# Mutations in a minibinder against glutathione-specific gamma-glutamylcyclotransferase

Target, from Alphaproteobacteria: MTQPLPAGLLDPDGDLYVFGYGSLIWKPGFAYAARHPALLRGFHRRFCLWSREYRGTPDCPGLVLGLDRGGACRGVAFRVPASAAPEVLAYLDAREMISDHYQRRRLPVRLLDQGVVRQAVTFVANRQGQAYCREMTPEQAAAAIALGRGRMGPNREYLLNTVTHLRRLGVHDAALNRIAALLPAGPTD

Starting binder, 63 residues: MTEDEREFAELLERLSRRFPERAERIRRLLSSYLSPGERAIYIRYLKRFIKEILEGREEEGAV

A model of the two together, with the target as the first chain:
């Protein structure tokens, strides 16, 4: 279900901040003036969304990340100049809101390299959507990721790119690392 | 009606025939609360995005 745009997303005098925690970290798809390691409290990164097109098929779904309630999440805040913000927001809405996977939110994130808090646009898991998976063990996630393959390629590529780029930020996500360690060796082709 | 709006309407109609749920979600994105300037920017970008879908070149949607 597509969420309406919240009031105040675009500030004509201020830059837009976007918080990425999955593929945006390694493939943002928009121009930005700066990127900052960032902390979001109240949500954690989780393989909680079935992917039936991009990283899987309807018969063999894969998994993609969402922000689920509870805990905290280390990711990246991208600073977009005010002049470019409307186009970047349109791009993100098209990219993320066409499915019912996510709800757009504006949430406080701490820029860890600057010690300040900024309001950032991000996309949390739609817990009411058909793709949301409430229960998922690491073994179940690894099995789905090992088999999933969709329009964007193998699901294992999505996981491994995310883990690699998180590590480059100094972020060691224990849940993702455990899932990666459970992947069988060898291709899914 | 601008040329962008005309092209958008045509692309949206084509999308609706092949991917009706996606077309409906795009209509909802444009349904209200956008200023005319924001709406124009959204329409310009959404035209490109619909072309990518119809051509099988859309980018990944996970954040």
């Amino acid at each position: 279900m597509t969420q309406p745009l919240p009031a105040g997303l675009l500030d004509p005098d201020g830059d837009l901040y976007v918080f990425g925690y999955g593929s945006l970290i390694w493939k943002p798809g928009f121009a930005y003036a700066a990127r900052h390691p960032a902390l979001l409290r109240g949500f954690h990164r989780r393989f909680c969304l079935w992917s039936r097109e991009y990283r899987g098929t309807p018969d063999c779904p894969g998994l993609v990340l969402g922000l689920d309630r509870g805990g905290a999440c280390r990711g990246v805040a991208f600073r977009v100049p005010a002049s470019a913000a409307p186009e970047v927001l349109a791009y993100l809405d098209a990219r993320e809101m066409i499915s019912d996977h996510y709800q757009r939110r504006r949430l406080p994130v701490r820029l860890l390299d600057q010690g300040v808090v900024r309001q950032a646009v991000t996309f949390v898991a739609n817990r009411q959507g058909q793709a949301y998976c409430r229960e998922m063990t690491p073994e179940q996630a690894a099995a789905a990721i090992a088999l999933g393959r969709g329009r964007m390629g193998p699901n294992r590529e999505y996981l491994l790119n995310t883990v690699t780029h998180l590590r480059r930020l100094g972020v060691h996500d224990a849940a993702l690392n455990r899932i990666a360690a459970l992947l069988p060796a060898g291709p899914t082709d | 009606m601008t040329e962008d709006e005309r092209e958008f309407a045509e692309l949206l109609e084509r999308l609706s025939r092949r991917f009706p749920e996606r077309a409906e979600r795009i209509r909802r994105l444009l349904s209200s609360y956008l200023s005319p300037g924001e709406r124009a920017i959204y329409i310009r970008y959404l035209k490109r995005f619909i072309k990518e879908i119809l051509e099988g070149r859309e980018e990944e949607g996970a954040v």

The binder's second and third helices lie against target residues Pro86 to Ser99, a helix and the loop after it. Its C-terminal tail reaches a pocket lined by target Tyr21, Leu24, Glu96, Tyr102 and Phe123. All structures and binding outcomes here are computational estimates, not measurements.

## 1. Binder position 49

Predicted binding holds with isoleucine in place of Phe49. Both side chains touch target Ala94, while isoleucine trades target Ile98 for Arg95, apparently an even exchange. The starting design remains the incumbent, the best so far and the basis of the next mutant.

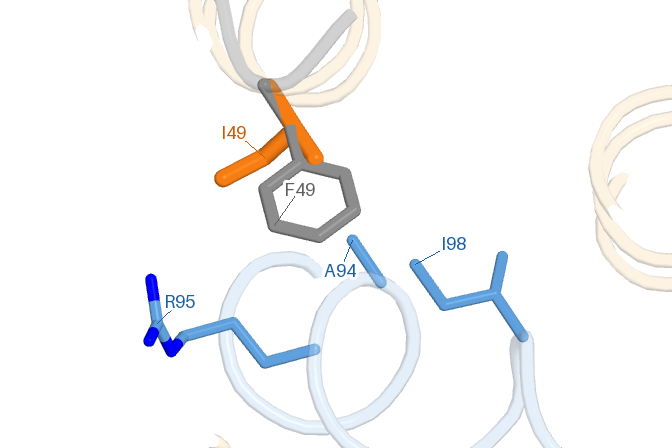
Isoleucine (orange) in place of Phe49 (gray), with target Ala94, Arg95 and Ile98 (blue). In every panel, a dashed line is a polar contact in that particular model; some don't hold up in repeat predictions, and the text doesn't count them.

## 2. Binder position 63

With alanine in place of Val63, modelled binding is superior to the incumbent's. Alanine gives up packing against target Leu24 and Phe123, but its backbone keeps hydrogen bonds to target Gly22, Ser23 and Leu24 and adds one to Glu96. A smaller side chain may let the tail seat better. The mutation is kept.

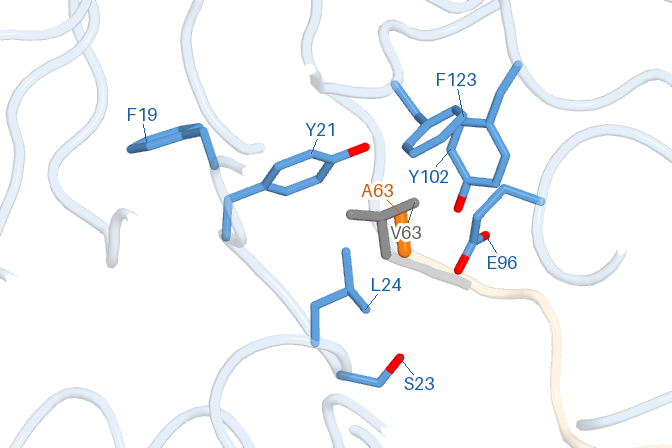
Alanine in place of Val63, with target Tyr21, Leu24, Glu96 and Tyr102.

## 3. Binder position 42

With tryptophan in place of Tyr42, the binder is predicted to grip the target far worse. Tyrosine rests against target Ala90 and hydrogen-bonds to Asp93. The mutant cannot be placed reliably, so it is only an inference that the bulkier ring or missing hydroxyl is responsible. Tyr42 stays.

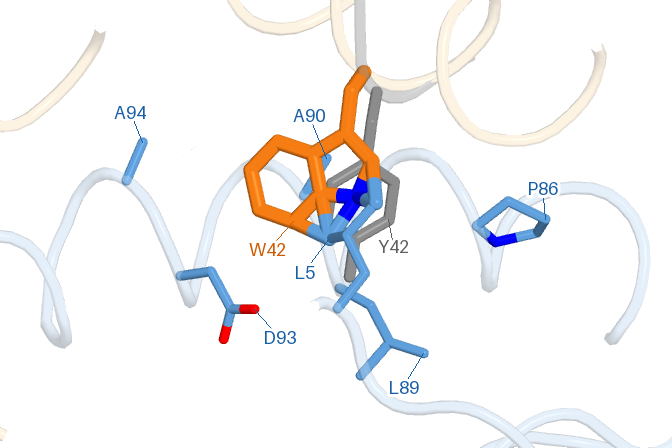
Tryptophan in place of Tyr42, with target Leu89, Ala90 and Asp93.

## 4. Binder position 58

The computed affinity with glycine in place of Glu58 exceeds the incumbent's. Glutamate forms a salt bridge with target Arg151 but sits near the similarly charged target Glu53. Glycine only grazes target Arg151 and Met152. Relief of repulsion, or a more flexible tail, may outweigh the lost bridge. Gly58 is carried forward.

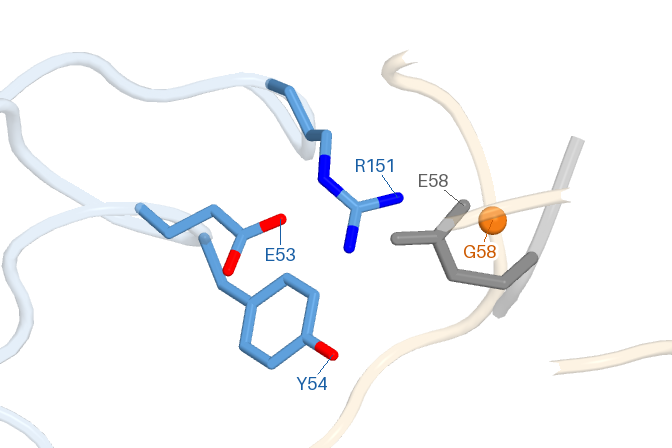
Glycine in place of Glu58, with target Glu53, Tyr54 and Arg151.

## 5. Binder position 60

The binder with proline in place of Glu60 is expected to bind less avidly than the incumbent. Proline touches target Lys27 and Met152 but loses glutamate's salt bridge to target Arg55 and its backbone hydrogen bond to Arg95. This part of the tail probably suits a polar, less rigid residue. Glu60 stays.

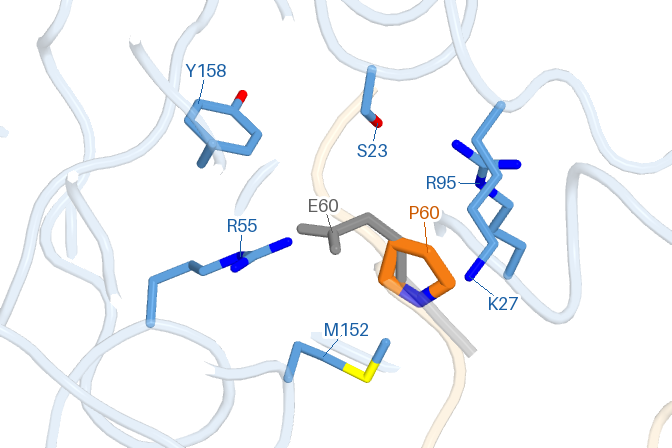
Proline in place of Glu60, with target Lys27, Arg55, Arg95 and Met152.

## 6. Binder positions 41 and 61

With arginine in place of Ile41 and glutamine in place of Gly61, predicted binding worsens sharply. Ile41 lies against target Pro86 and Glu87, while Gly61 skims target Tyr54, Arg95, Glu96 and Tyr102. No trustworthy bound arrangement emerges for the mutant, and either mutation could be responsible. Both are dropped.

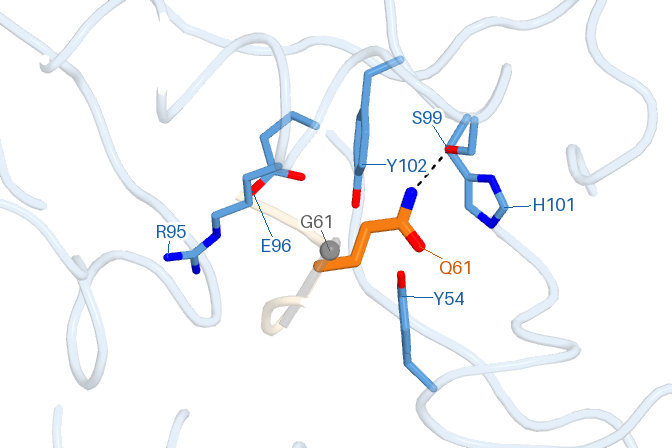
Glutamine in place of Gly61, with target Tyr54, Arg95, Glu96 and Tyr102.

## 7. Binder position 34

With methionine in place of Leu34, modelled binding is indistinguishable from the incumbent's. This loop leucine touches target Leu5, whereas methionine finds no lasting partner, suggesting that the contact contributes little. Leu34 stays.

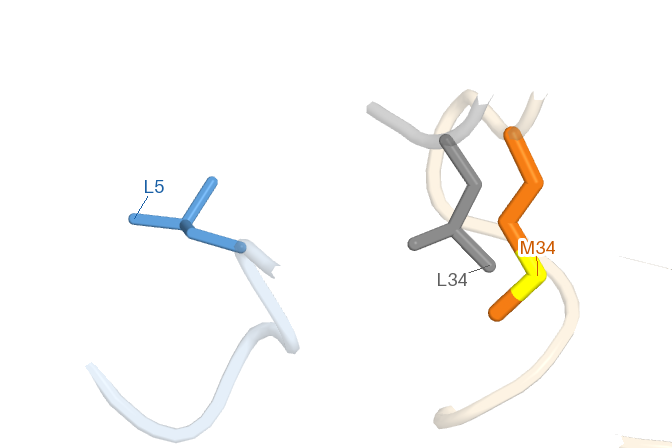
Methionine in place of Leu34, with target Leu5.

## 8. Binder position 49

With isoleucine in place of Phe49, now alongside Gly58 and Ala63, the binder is predicted to grip better. Phenylalanine contacts target Tyr91, Ala94, Arg95 and Ile98; isoleucine merely brushes Ala94 and Ile98. Elsewhere, binder Tyr33 reaches target Leu5, binder Glu38 meets target Pro86, and the Gly58 backbone hydrogen-bonds to target Arg151. The mutation was neutral earlier, so its benefit seems to depend on the altered tail. Ile49 is kept.

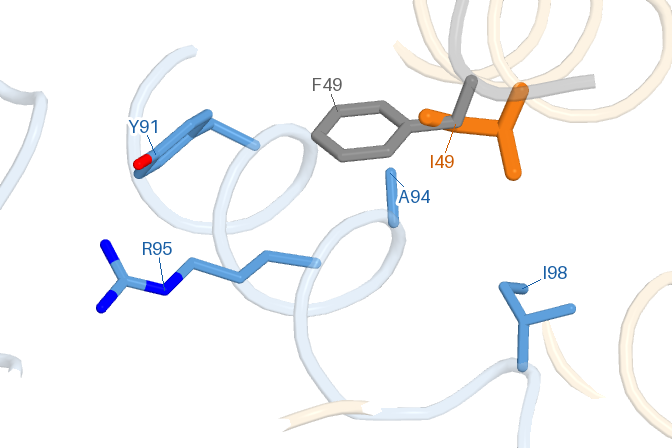
Isoleucine in place of Phe49, with target Tyr91, Ala94, Arg95 and Ile98.

## 9. Binder position 22

The computed affinity with lysine in place of Arg22 exceeds the incumbent's. Both reach from the second helix to target Ile98. The backbone of binder Gly61 gains a hydrogen bond to target His101, but the local contacts do not explain the improvement. Lys22 is carried forward.

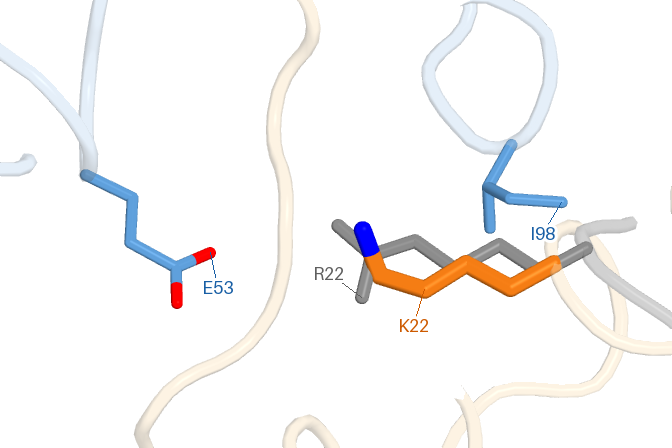
Lysine in place of Arg22, with target Glu53 and Ile98.

## 10. Binder position 22

The binder with isoleucine in place of Lys22 is expected to bind far less avidly. Contact with target Ile98 persists, but binder Tyr45 loses its hydrogen bond to target Glu87 and its packing against Ala90, and binder Glu60 changes partners. A flexible, positive side chain may suit this position, though the contacts leave so large a loss unexplained. Lys22 stays.

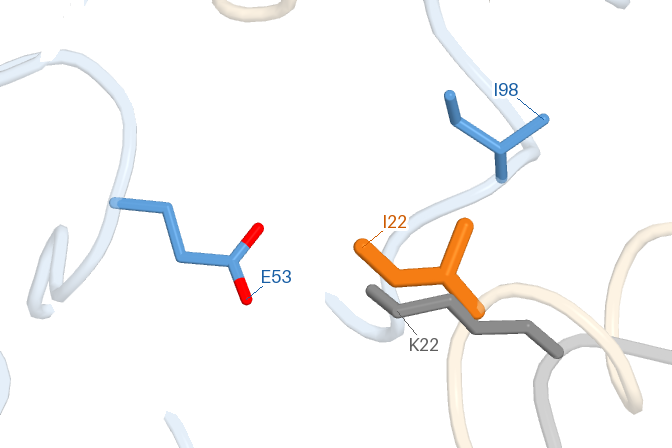
Isoleucine in place of Lys22, with target Glu53 and Ile98.

## 11. Binder position 63

With leucine in place of Ala63, predicted binding worsens. Leucine adds packing against target Leu24 and Phe123 but loses backbone hydrogen bonds to Leu24 and Glu96. As with valine, extra bulk appears to compromise the backbone's fit. Ala63 stays.

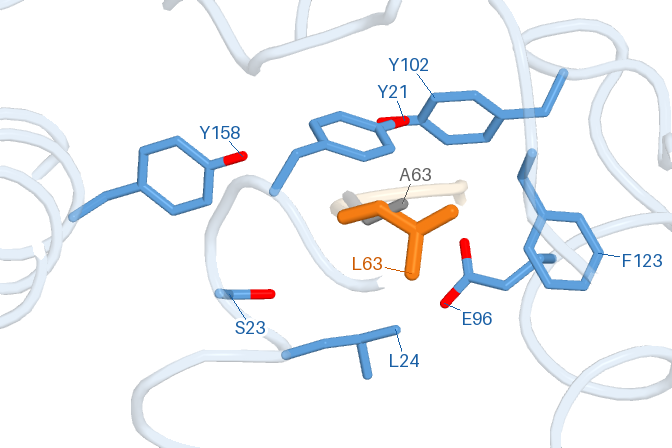
Leucine in place of Ala63, with target Leu24, Glu96, Tyr102 and Phe123.

## 12. Binder positions 26 and 62

With valine in place of Ile26 and arginine in place of Ala62, modelled binding is superior to the incumbent's. Valine preserves contact with target Ile98. Arginine leaves target Val64, lies along Arg95 and Met152, and adds a backbone hydrogen bond to Tyr158. These gains may offset its proximity to the positive target residues Lys27 and Arg95. Both mutations are kept, though neither can be credited alone.

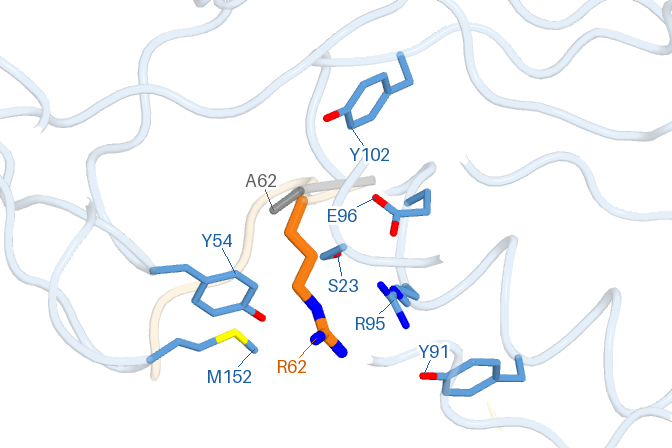
Arginine in place of Ala62, with target Tyr54, Arg95 and Met152.

## 13. Binder positions 62 and 63

The computed affinity with alanine in place of Arg62 and valine in place of Ala63 trails the incumbent's. Position 62 loses its packing against target Tyr54, Arg95 and Met152 and its hydrogen bond to Tyr158; position 63 loses its bond to target Glu96. The result agrees with valine's earlier disadvantage but does not separate the two effects. Neither reversion is kept.

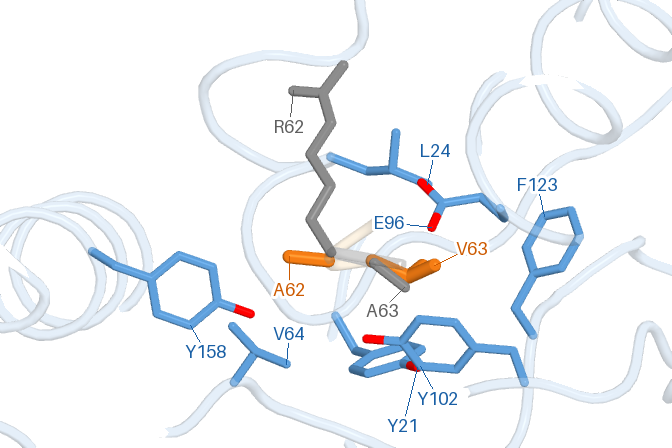
Alanine in place of Arg62 and valine in place of Ala63, with target Val64, Glu96, Phe123 and Tyr158.

## 14. Binder position 45

With leucine in place of Tyr45, the binder is predicted to grip worse. Leucine still touches target Ala90 and Tyr91 but loses tyrosine's packing and hydrogen bond with target Glu87. The ring's reach and hydroxyl probably matter. Tyr45 stays.

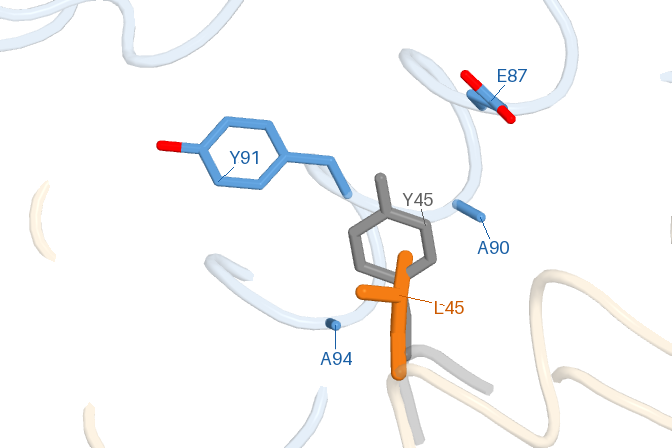
Leucine in place of Tyr45, with target Glu87, Ala90 and Tyr91.

## 15. Binder position 25

The binder with asparagine in place of Arg25 is expected to bind about as avidly as the incumbent. Arginine hydrogen-bonds to the backbone of target Ile98 and Ser99. Asparagine keeps the Ile98 bond and adds one to target Asp100, which may compensate for losing Ser99. Arg25 stays.

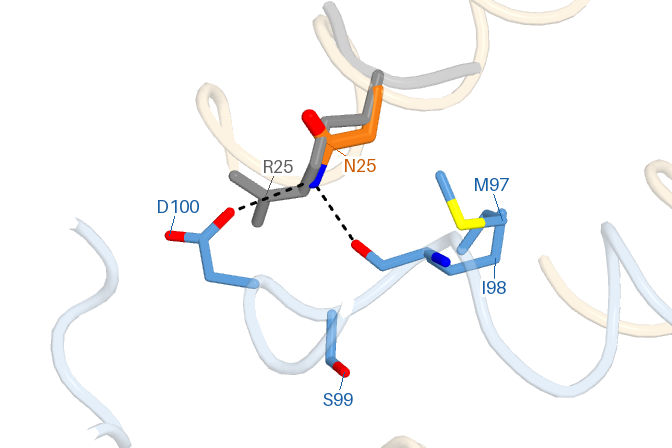
Asparagine in place of Arg25, with target Ile98, Ser99 and Asp100.

## The final design

The best design is mutant 12, predicted to bind far better than the start, with a confidently modelled interface. It differs by Lys22, Val26, Ile49, Gly58, Arg62 and Ala63.

Final binder: MTEDEREFAELLERLSRRFPEKAERVRRLLSSYLSPGERAIYIRYLKRIIKEILEGRGEEGRA

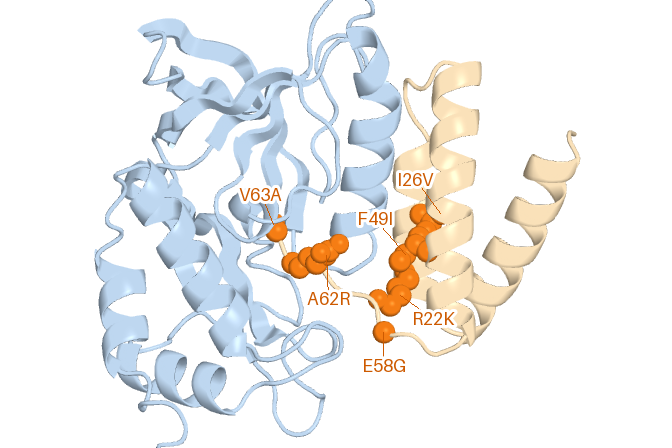
The final complex, with the target pale blue, the binder pale orange and the changed side chains as orange spheres.

## What the target wants

Along the target helix, the predictions favor tyrosines at binder positions 42 and 45, which combine packing with hydrogen bonds to target Asp93 and Glu87. Around target Ile98, they favor lysine at binder position 22, a hydrogen-bond donor at 25 and a branched hydrophobic residue at 26. Isoleucine is preferred at 49 once the tail is altered.

The tail appears to hold largely through backbone hydrogen bonds. It fares best with glycine at 58, glutamate at 60, a small alanine at 63 and arginine at 62, the last tested only alongside Val26. The predictions argue against tryptophan at 42, leucine at 45, isoleucine at 22, proline at 60, valine or leucine at 63, and arginine at 41 combined with glutamine at 61.